The starting design is a 66-residue minibinder with two helices, set against a DUF3037 domain-containing protein from Clostridioides difficile.

Target sequence: MINVQYSIFCYYPSVESKDSIALGILFYDKTNNICEFKTIKKLQKLKSFNDELDIDIVKLQLEAIKEEIQESVLRGNFDIKDYTKFYINELKFTEVVCMEINEEFQDFIDSCTKQYMPVIFD

Starting binder: HHRQERLLLRSFNAQVRDLYAYYEAEHAKKGLTFNPDKGLGADEAIRKLRALEADFLNKVAAVKAQ

Modelled complex:
């Protein structure tokens, strides 16, 4: 069994409605100290939901997150709950879910990615 | 240019983290929880965040103009 934590990186088009669009999922295998950030592949499709969204900035942020978490994991100071506390504009991480799993970490990632990432953004 | 823009964004991200860490620490001294969405100190934090964002965007624009 391994201990996993995950949080979904979301875009919130309206503060009032709590509707969200998943842009990526941050996974952490706490048992083996392995972190992965899975992101949507076709960012241009976000324009159909909000043409005010700067796709280039979103892409930069997703790339920056990938780099920041890998560096933090390598340095041994990664804390997913601490990393996911802040947000910038309408981009926010969800509350961290902690659980134990009996499957391989990659299989868990694949199933969660399919569950939380809408097909039209895949 | 993309590496320079990414480094600027990461510096901006670090500044945002430090900003929220500051407000969290100040609230904790008073036995309070900082809520960045609403509540005590949130308006001030948002103003400072917008200033950091404007500075970041200006720097990115300068890199793109090179």
């Amino acid at each position: 069994m391994i201990n996993v934590q995950y949080s979904i990186f979301c875009y919130y088009p309206s503060v009032e409605s709590k509707d969200s669009i998943a842009l990526g999922i941050l996974f952490y295998d706490k048992t083996n100290n392995i972190c992965e950030f899975k992101t949507i592949k076709k960012l241009q499709k976000l324009k159909s939901f909000n043409d005010e969204l700067d796709i280039d900035i979103v892409k930069l942020q997703l790339e920056a997150i990938k780099e920041e978490i890998q560096e933090s994991v390598l340095r041994g100071n990664f804390d997913i709950k601490d990393y996911t506390k802040f947000y910038i504009n309408e981009l926010k991480f969800t509350e961290v879910v902690c659980m134990e799993i009996n499957e391989e970490f990659q299989d868990f990632i694949d199933s969660c990615t399919k569950q939380y990432m809408p097909v039209i953004f895949d | 240019h993309h590496r320079q823009e990414r480094l600027l964004l990461r510096s901006f991200n670090a500044q945002v983290r430090d900003l929220y860490a500051y407000y969290e620490a100040e609230h904790a001294k008073k036995g309070l929880t900082f809520n960045p969405d609403k509540g005590l100190g949130a308006d001030e934090a948002i103003r400072k965040l917008r200033a950091l964002e404007a500075d970041f965007l200006n720097k990115v624009a300068a890199v793109k103009a090179q």

The binder's first helix lies along the target helix that carries Leu60, Ala64 and the acidic Glu63, Glu67, Glu68 and Glu71, then reaches a hydrophobic patch at target Phe86, Tyr87 and Ile88. The connecting loop meets target Tyr87, and the second helix touches target Ile57 and Asn89.

All structures here, and all effects on binding, are computed rather than measured. Each variant is built on the best design so far, called the working design.

## Arg6→Asn + Glu24→Phe

Binder Arg6 rests against target Glu63 and forms a salt bridge with Glu67, while binder Glu24 pairs with target Lys85. With the starting design as the baseline, these changes lower predicted affinity. No reliable pose emerges, though losing charge pairs at both ends of the helix is a plausible cause.

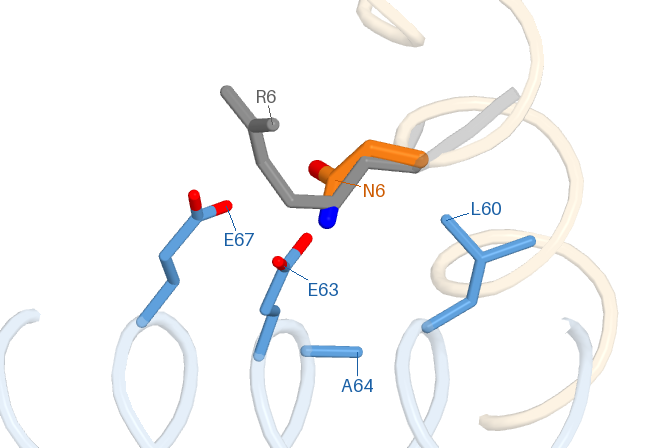
Arg6→Asn, with the old side chain gray, the new one orange, and target Leu60, Glu63, Ala64 and Glu67 blue. Each close-up shows one of several predicted models, with close polar atoms joined by dashes; the description keeps to bonds found in a majority of the models.

## Pro36→Met + Glu53→Asn

Binder Pro36 lies against target Tyr87 and hydrogen-bonds to it through the backbone, and binder Glu53 hydrogen-bonds to target Asn89. Predicted binding goes down against the working design. The new contacts are uncertain. Removing proline may loosen the loop, or the shorter asparagine may miss its partner.

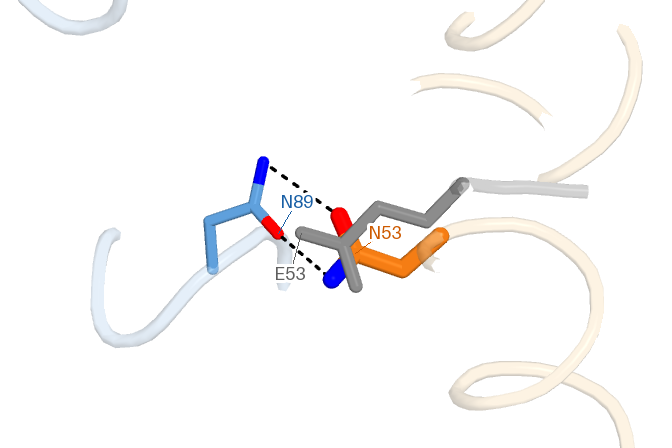
Glu53→Asn beside target Asn89.

## Leu9→Ala + Arg17→Glu

Binder Leu9 sits among target Leu60, Gln61 and Ala64. Binder Arg17 touches target Tyr83 and Phe86, hydrogen-bonding to the former's backbone. With both changes, the binder is predicted to underperform the working design. The pose is unresolved, but alanine could leave a cavity, and glutamate brings negative charge toward an acidic surface.

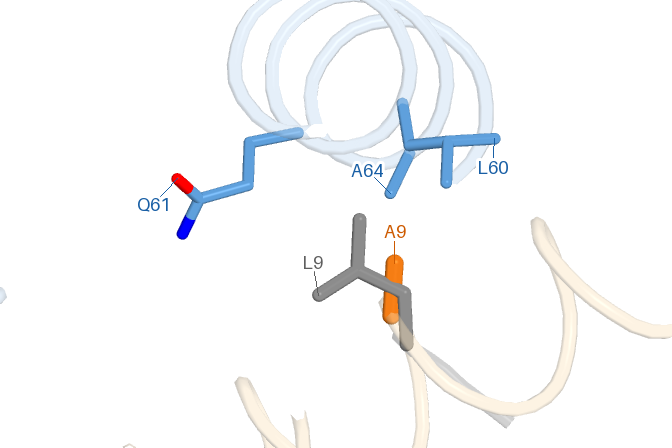
Leu9→Ala among target Leu60, Gln61 and Ala64.

## Leu9→Lys + Arg17→Val

Here the leucine beside target Leu60 becomes charged, and the arginine on target Phe86 becomes short and branched. Computed affinity falls far below the baseline. There is no dependable pose to inspect, although burying lysine at a largely nonpolar spot is likely costly.

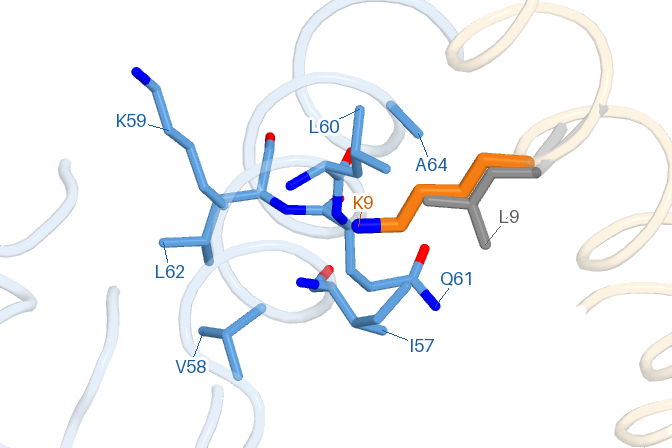
Leu9→Lys laid onto the earlier design's pose, near target Ile57, Leu60, Gln61 and Ala64.

## Leu9→Phe + Arg10→Val

Binder Leu9 and Arg10 both touch target Ala64, and the arginine forms salt bridges with target Glu67 and Glu71. Predicted binding is sharply down. The binder cannot be placed with confidence. The ring may be too bulky, and valine cannot replace the charge pairs.

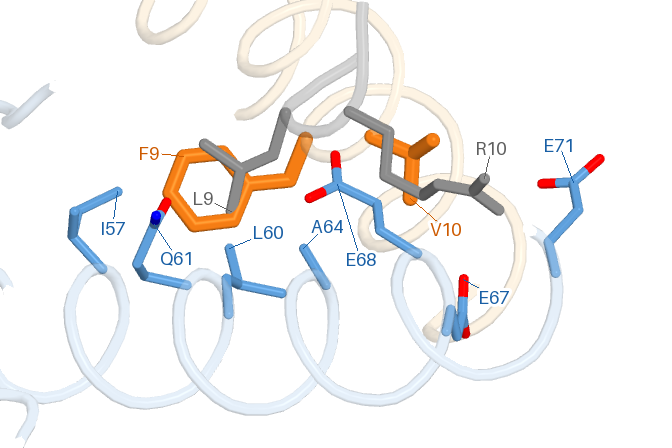
Leu9→Phe + Arg10→Val facing target Leu60, Ala64, Glu67 and Glu71.

## Leu9→Met

This time only the leucine among target Leu60, Gln61 and Ala64 changes. With methionine in place, the binder is predicted to outbind the working design by a wide margin, and the change is carried forward.

Met9 keeps the same neighbors, so its flexible, unbranched chain probably fits them better. Elsewhere, binder His2 gains a hydrogen bond to target Glu63, binder Arg6 reaches target Leu60, and binder Leu57 meets target Ile57, while binder Val16 leaves target Phe86.

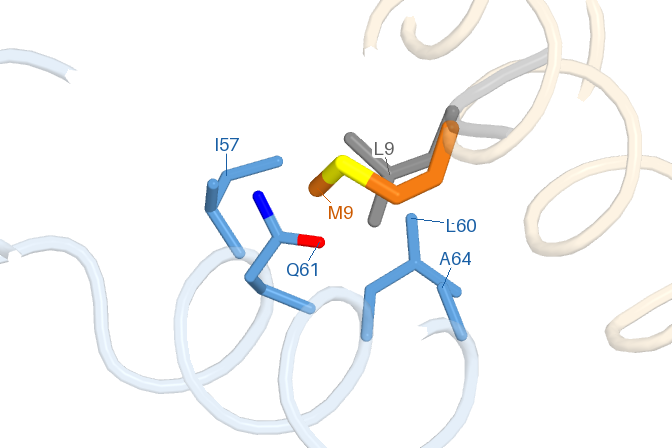
Leu9→Met among target Ile57, Leu60, Gln61 and Ala64.

## Val16→Glu + Glu24→Met

Binder Val16 grazes target Tyr87 and Ile88, and binder Glu24 pairs with target Lys85. Relative to the working design, the changes greatly lower predicted affinity. No clear pose results. A carboxylate beside the hydrophobic patch, the lost salt bridge, or both could be responsible.

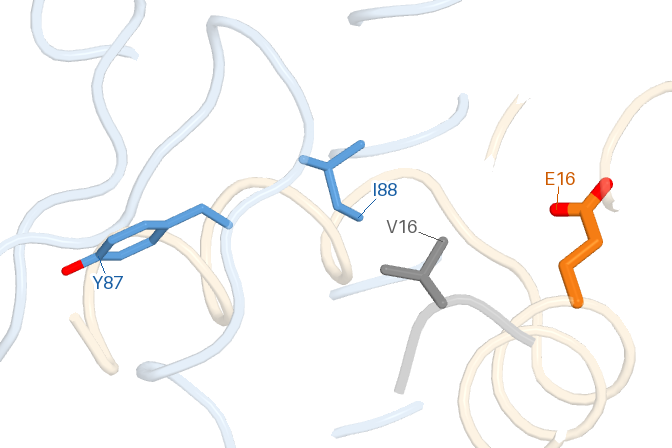
Val16→Glu laid onto the earlier design's pose, beside target Tyr87 and Ile88.

## Met9→Ser + Ala21→Leu

Binder Met9 spans target Leu60, Gln61 and Ala64, while binder Ala21 just brushes target Phe86. Computed binding drops steeply. Leu21 does settle against target Phe86, but Ser9 retains only target Leu60, and binder Asn13 loses its hydrogen bond to target Gln61. Serine likely leaves too much space unfilled.

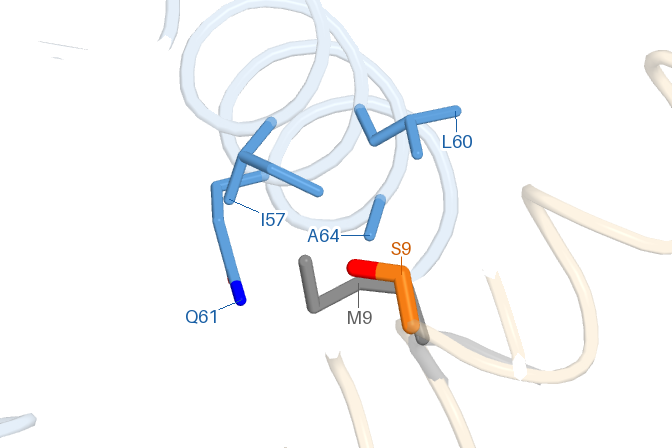
Met9→Ser among target Ile57, Leu60, Gln61 and Ala64.

## Arg10→Asn

Binder Arg10 lies across target Ala64 and Glu68 and pairs with Glu67 and Glu71. With asparagine there, the binder is expected to underperform the working design. Asn10 hardly reaches the surface and forms no salt bridges, suggesting that this acidic stretch rewards length and positive charge.

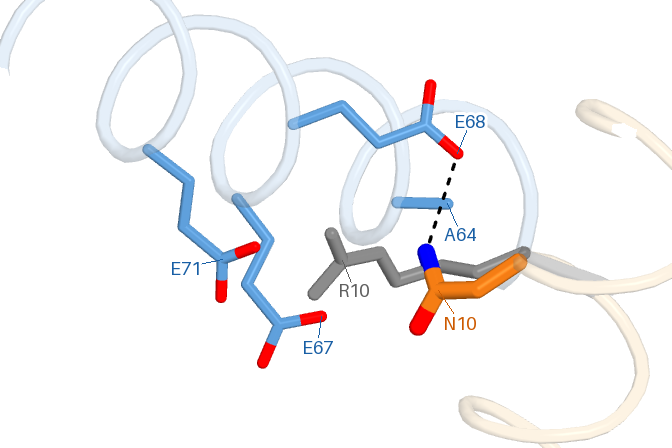
Arg10→Asn opposite target Ala64, Glu67, Glu68 and Glu71.

## Phe12→Asp + Phe56→Leu

Binder Phe12 lightly touches target Ile88, and binder Phe56 leans on target Ile57. The pair takes predicted affinity far below the baseline. Without a trustworthy pose the cause is open, though both changes remove aromatic bulk that may support the interface or the binder's fold.

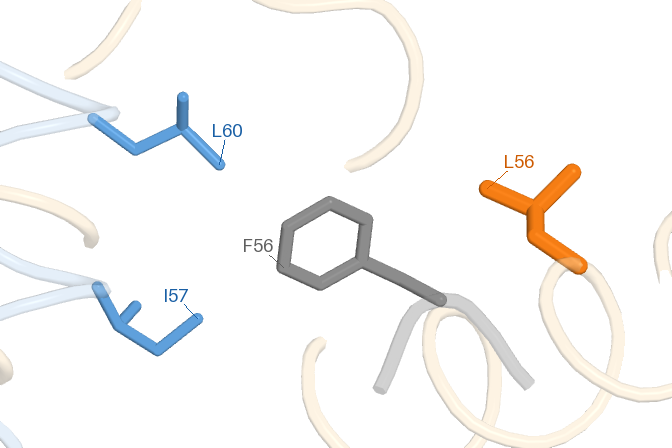
Phe56→Leu laid onto the earlier design's pose, near target Ile57 and Leu60.

## Tyr20→Gln

Binder Tyr20 rests on target Phe86 and Tyr87 and hydrogen-bonds to the latter's backbone. Predicted binding is about flat, and the working design keeps tyrosine. Gln20 only skims the patch, but binder Asn13 and Val16 now contact target Phe86, which may compensate.

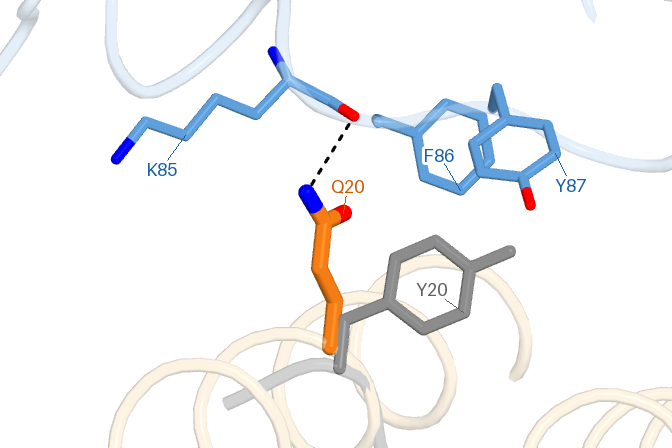
Tyr20→Gln beside target Lys85, Phe86 and Tyr87.

## Tyr20→Arg + Phe56→Ile

The same tyrosine changes along with the phenylalanine on target Ile57. This binder is predicted to fall far short of the working design. Arg20 still touches target Tyr87, but Ile56 has no stable contact, and binder His2 loses its bond to target Glu63. Since position 20 tolerates glutamine, suspicion falls on losing Phe56, though arginine near target Lys85 could also hurt.

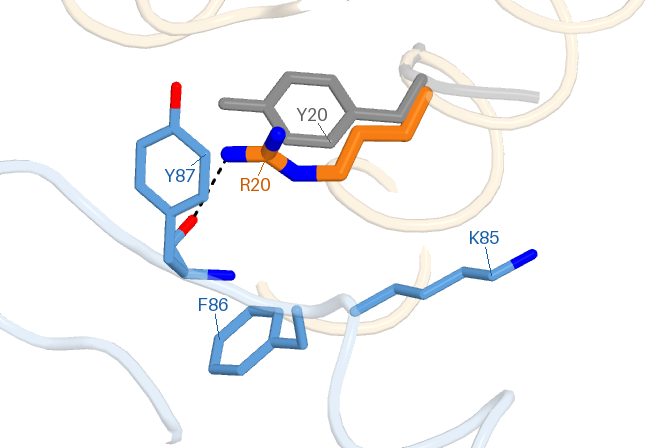
Tyr20→Arg beside target Lys85, Phe86 and Tyr87.

## Arg6→Tyr + Arg17→Val

Binder Arg6 touches target Leu60 and pairs with Glu67, while binder Arg17 lies on target Tyr83 and Phe86. Together the changes lower modelled affinity. Tyr6 covers target Glu63, Ala64 and Glu67, and Val17 keeps only target Phe86. The ring may crowd its neighbors, since binder Met9 loses target Ala64 and binder Arg10 loses its salt bridge to target Glu67.

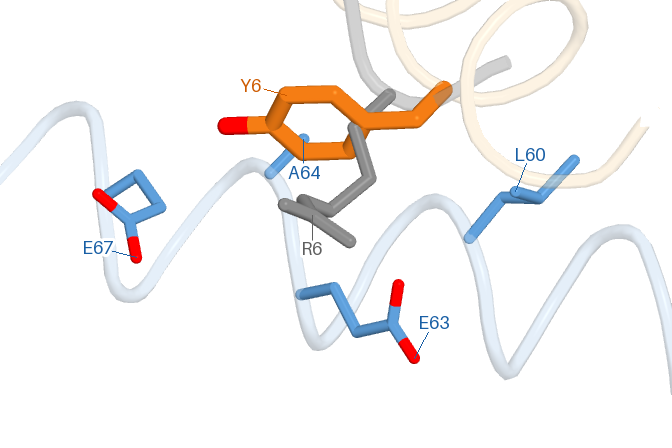
Arg6→Tyr facing target Leu60, Glu63, Ala64 and Glu67.

## Asn13→Phe + Glu53→Asn

Binder Asn13 hydrogen-bonds to target Gln61 and Glu68, as binder Glu53 does to target Asn89. Predicted binding is far down. Phe13 makes broad contact, including target Ile65 and Ile88, while Asn53 scarcely reaches its partner. The added packing apparently cannot repay the lost hydrogen bonds.

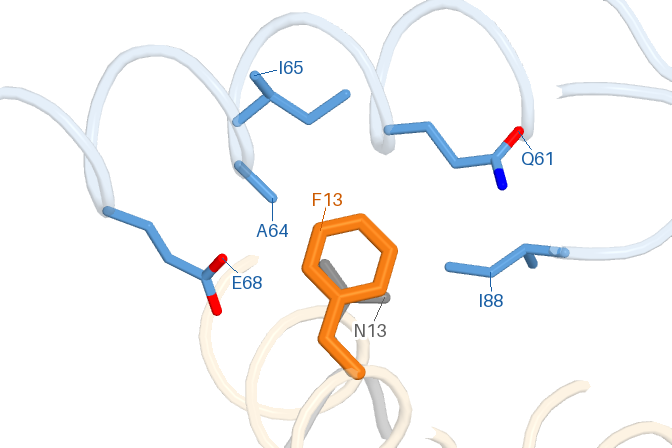
Asn13→Phe among target Gln61, Ala64, Ile65, Glu68 and Ile88.

## Ile46→Gln + Leu49→Tyr

On the binder's second helix, Ile46 has no lasting target contact and Leu49 touches target Asn89. With both replaced, the binder is predicted to outbind the working design and takes its place.

Gln46 hydrogen-bonds to target Asn89, and Tyr49 lies against target Ile88. Binder Tyr20 shifts from target Tyr87 to Ile88, while binder Arg17 gains a hydrogen bond to target Tyr87. Offering an amide to the polar residue and a ring to the nonpolar one plausibly suits this target loop, though their contributions cannot be separated.

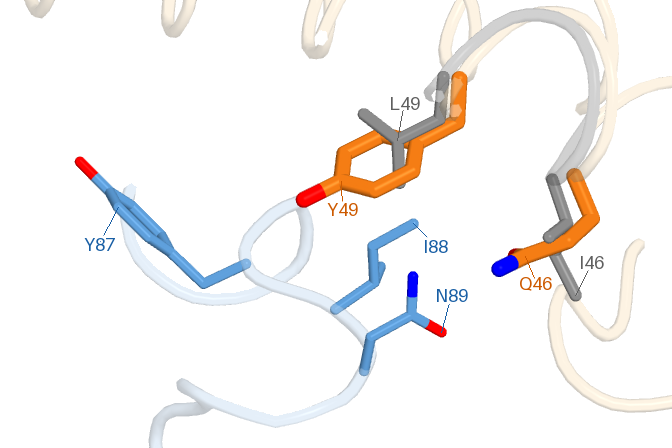
Ile46→Gln + Leu49→Tyr beside target Tyr87, Ile88 and Asn89.

## Val16→Ile + Arg17→Ala

Binder Val16 grazes target Phe86. Binder Arg17 touches that ring too, pairs with target Glu68 and bonds to Tyr87. The changes keep predicted affinity near baseline and are not retained. Ile16 remains marginal, and Ala17 still meets target Phe86, so the arginine's polar contacts seem dispensable here.

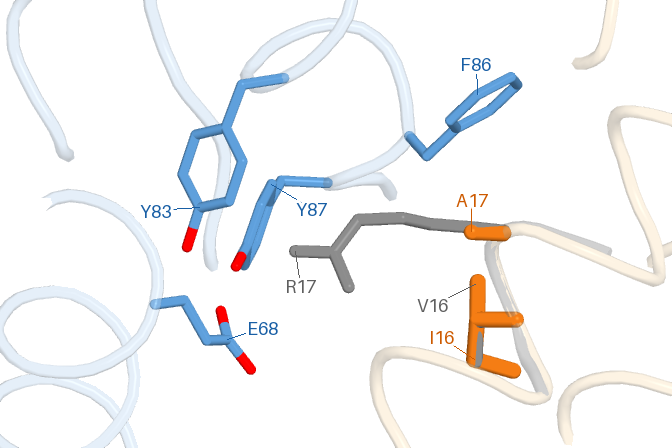
Val16→Ile + Arg17→Ala near target Glu68, Tyr83, Phe86 and Tyr87.

## Glu5→Asn + Gln46→Met

Binder Glu5 rests on target Leu60, and binder Gln46 bonds to target Asn89. Computed binding goes down. Asn5 preserves its contact, whereas Met46 only brushes target Ile88 and Asn89, making the lost hydrogen bond the likelier cause.

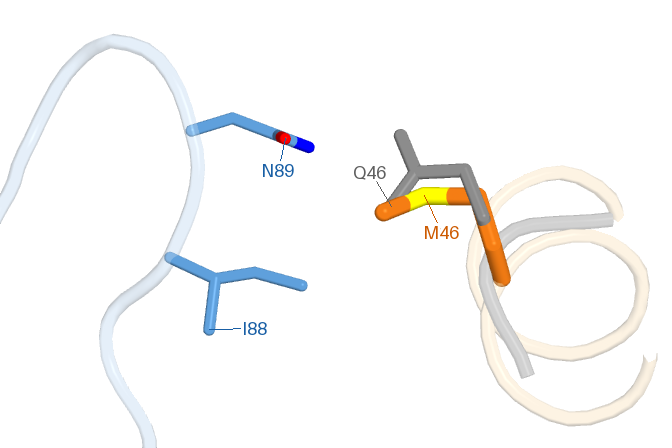
Gln46→Met beside target Ile88 and Asn89.

## Arg6→Val + Ala45→Phe

Binder Arg6 touches target Glu63 and pairs with Glu67, while binder Ala45 makes no consistent target contact. With these changes, the binder is predicted to outbind the working design, and both are kept.

Phe45 reaches target Ile88, and Val6 stays against target Glu63. Binder Arg3 takes over the salt bridge to target Glu67, and binder Val60 meets target Leu60. The gain may come from extra hydrophobic packing with the charge pairing preserved.

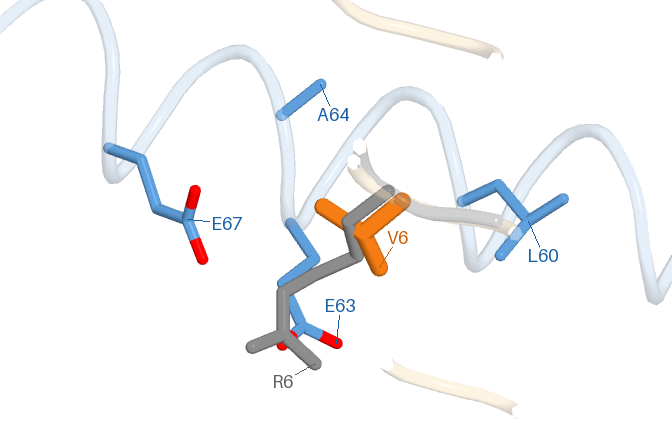
Arg6→Val facing target Leu60, Glu63, Ala64 and Glu67.

## Arg17→Tyr + Gln46→Val

Binder Arg17 engages target Glu68, Phe86 and Tyr87, and binder Gln46 bonds to target Asn89. Against the working design, the pair lowers predicted affinity. Tyr17 keeps target Phe86 and hydrogen-bonds to Asp82, but Val46 loses touch with the target, and binder Arg10 loses a salt bridge to target Glu68. Those losses probably outweigh the new bond.

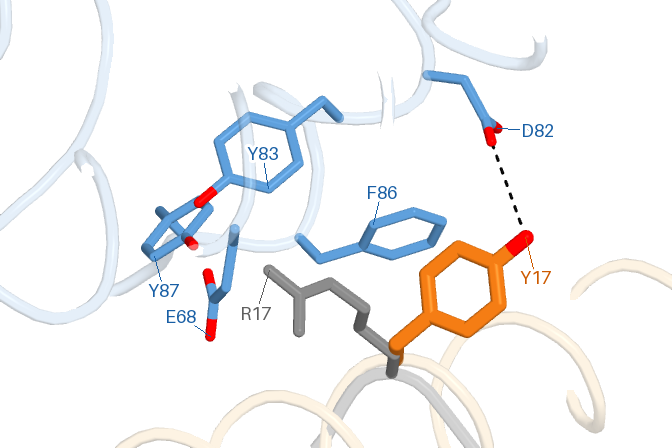
Arg17→Tyr near target Glu68, Asp82, Tyr83, Phe86 and Tyr87.

## What this target wants

The best design carries Arg6→Val + Leu9→Met + Ala45→Phe + Ile46→Gln + Leu49→Tyr. It is predicted to bind far better than the start, with a confidently modelled interface.

Final binder: HHRQEVLLMRSFNAQVRDLYAYYEAEHAKKGLTFNPDKGLGADEFQRKYRALEADFLNKVAAVKAQ

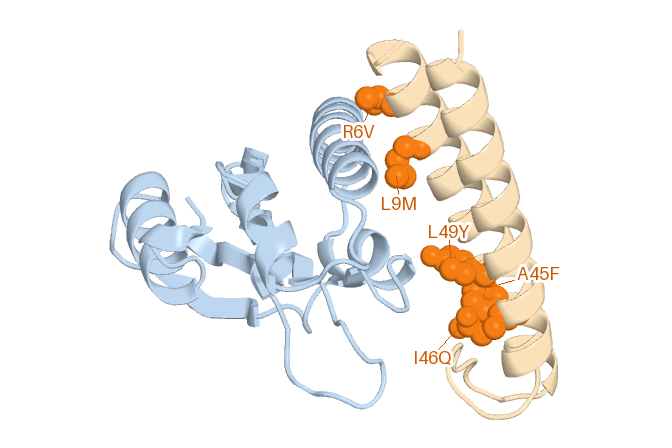
The final complex, with the target pale blue, the binder pale orange and side chains that differ from the start as orange spheres.

Along the target helix, the predictions favor flexible, hydrophobic methionine at binder position 9, long, positive arginine at 10 and a small hydrogen-bonding residue at 13. On the binder's second helix, they favor aromatics at 45 and 49 around target Ile88, glutamine at 46 for target Asn89, and phenylalanine at 56 against target Ile57. Of these preferences, only those at 9 and 10 rest on single changes. Binder positions 6, 17 and 20 accept some substitutions, though others fare poorly in combination.

The predictions disfavor variants with tiny, charged or aromatic residues at binder position 9, a short neutral residue at 10, acids at 12 or 16 beside the hydrophobic patch, or nonpolar replacements for the hydrogen bonders at 13 and 46.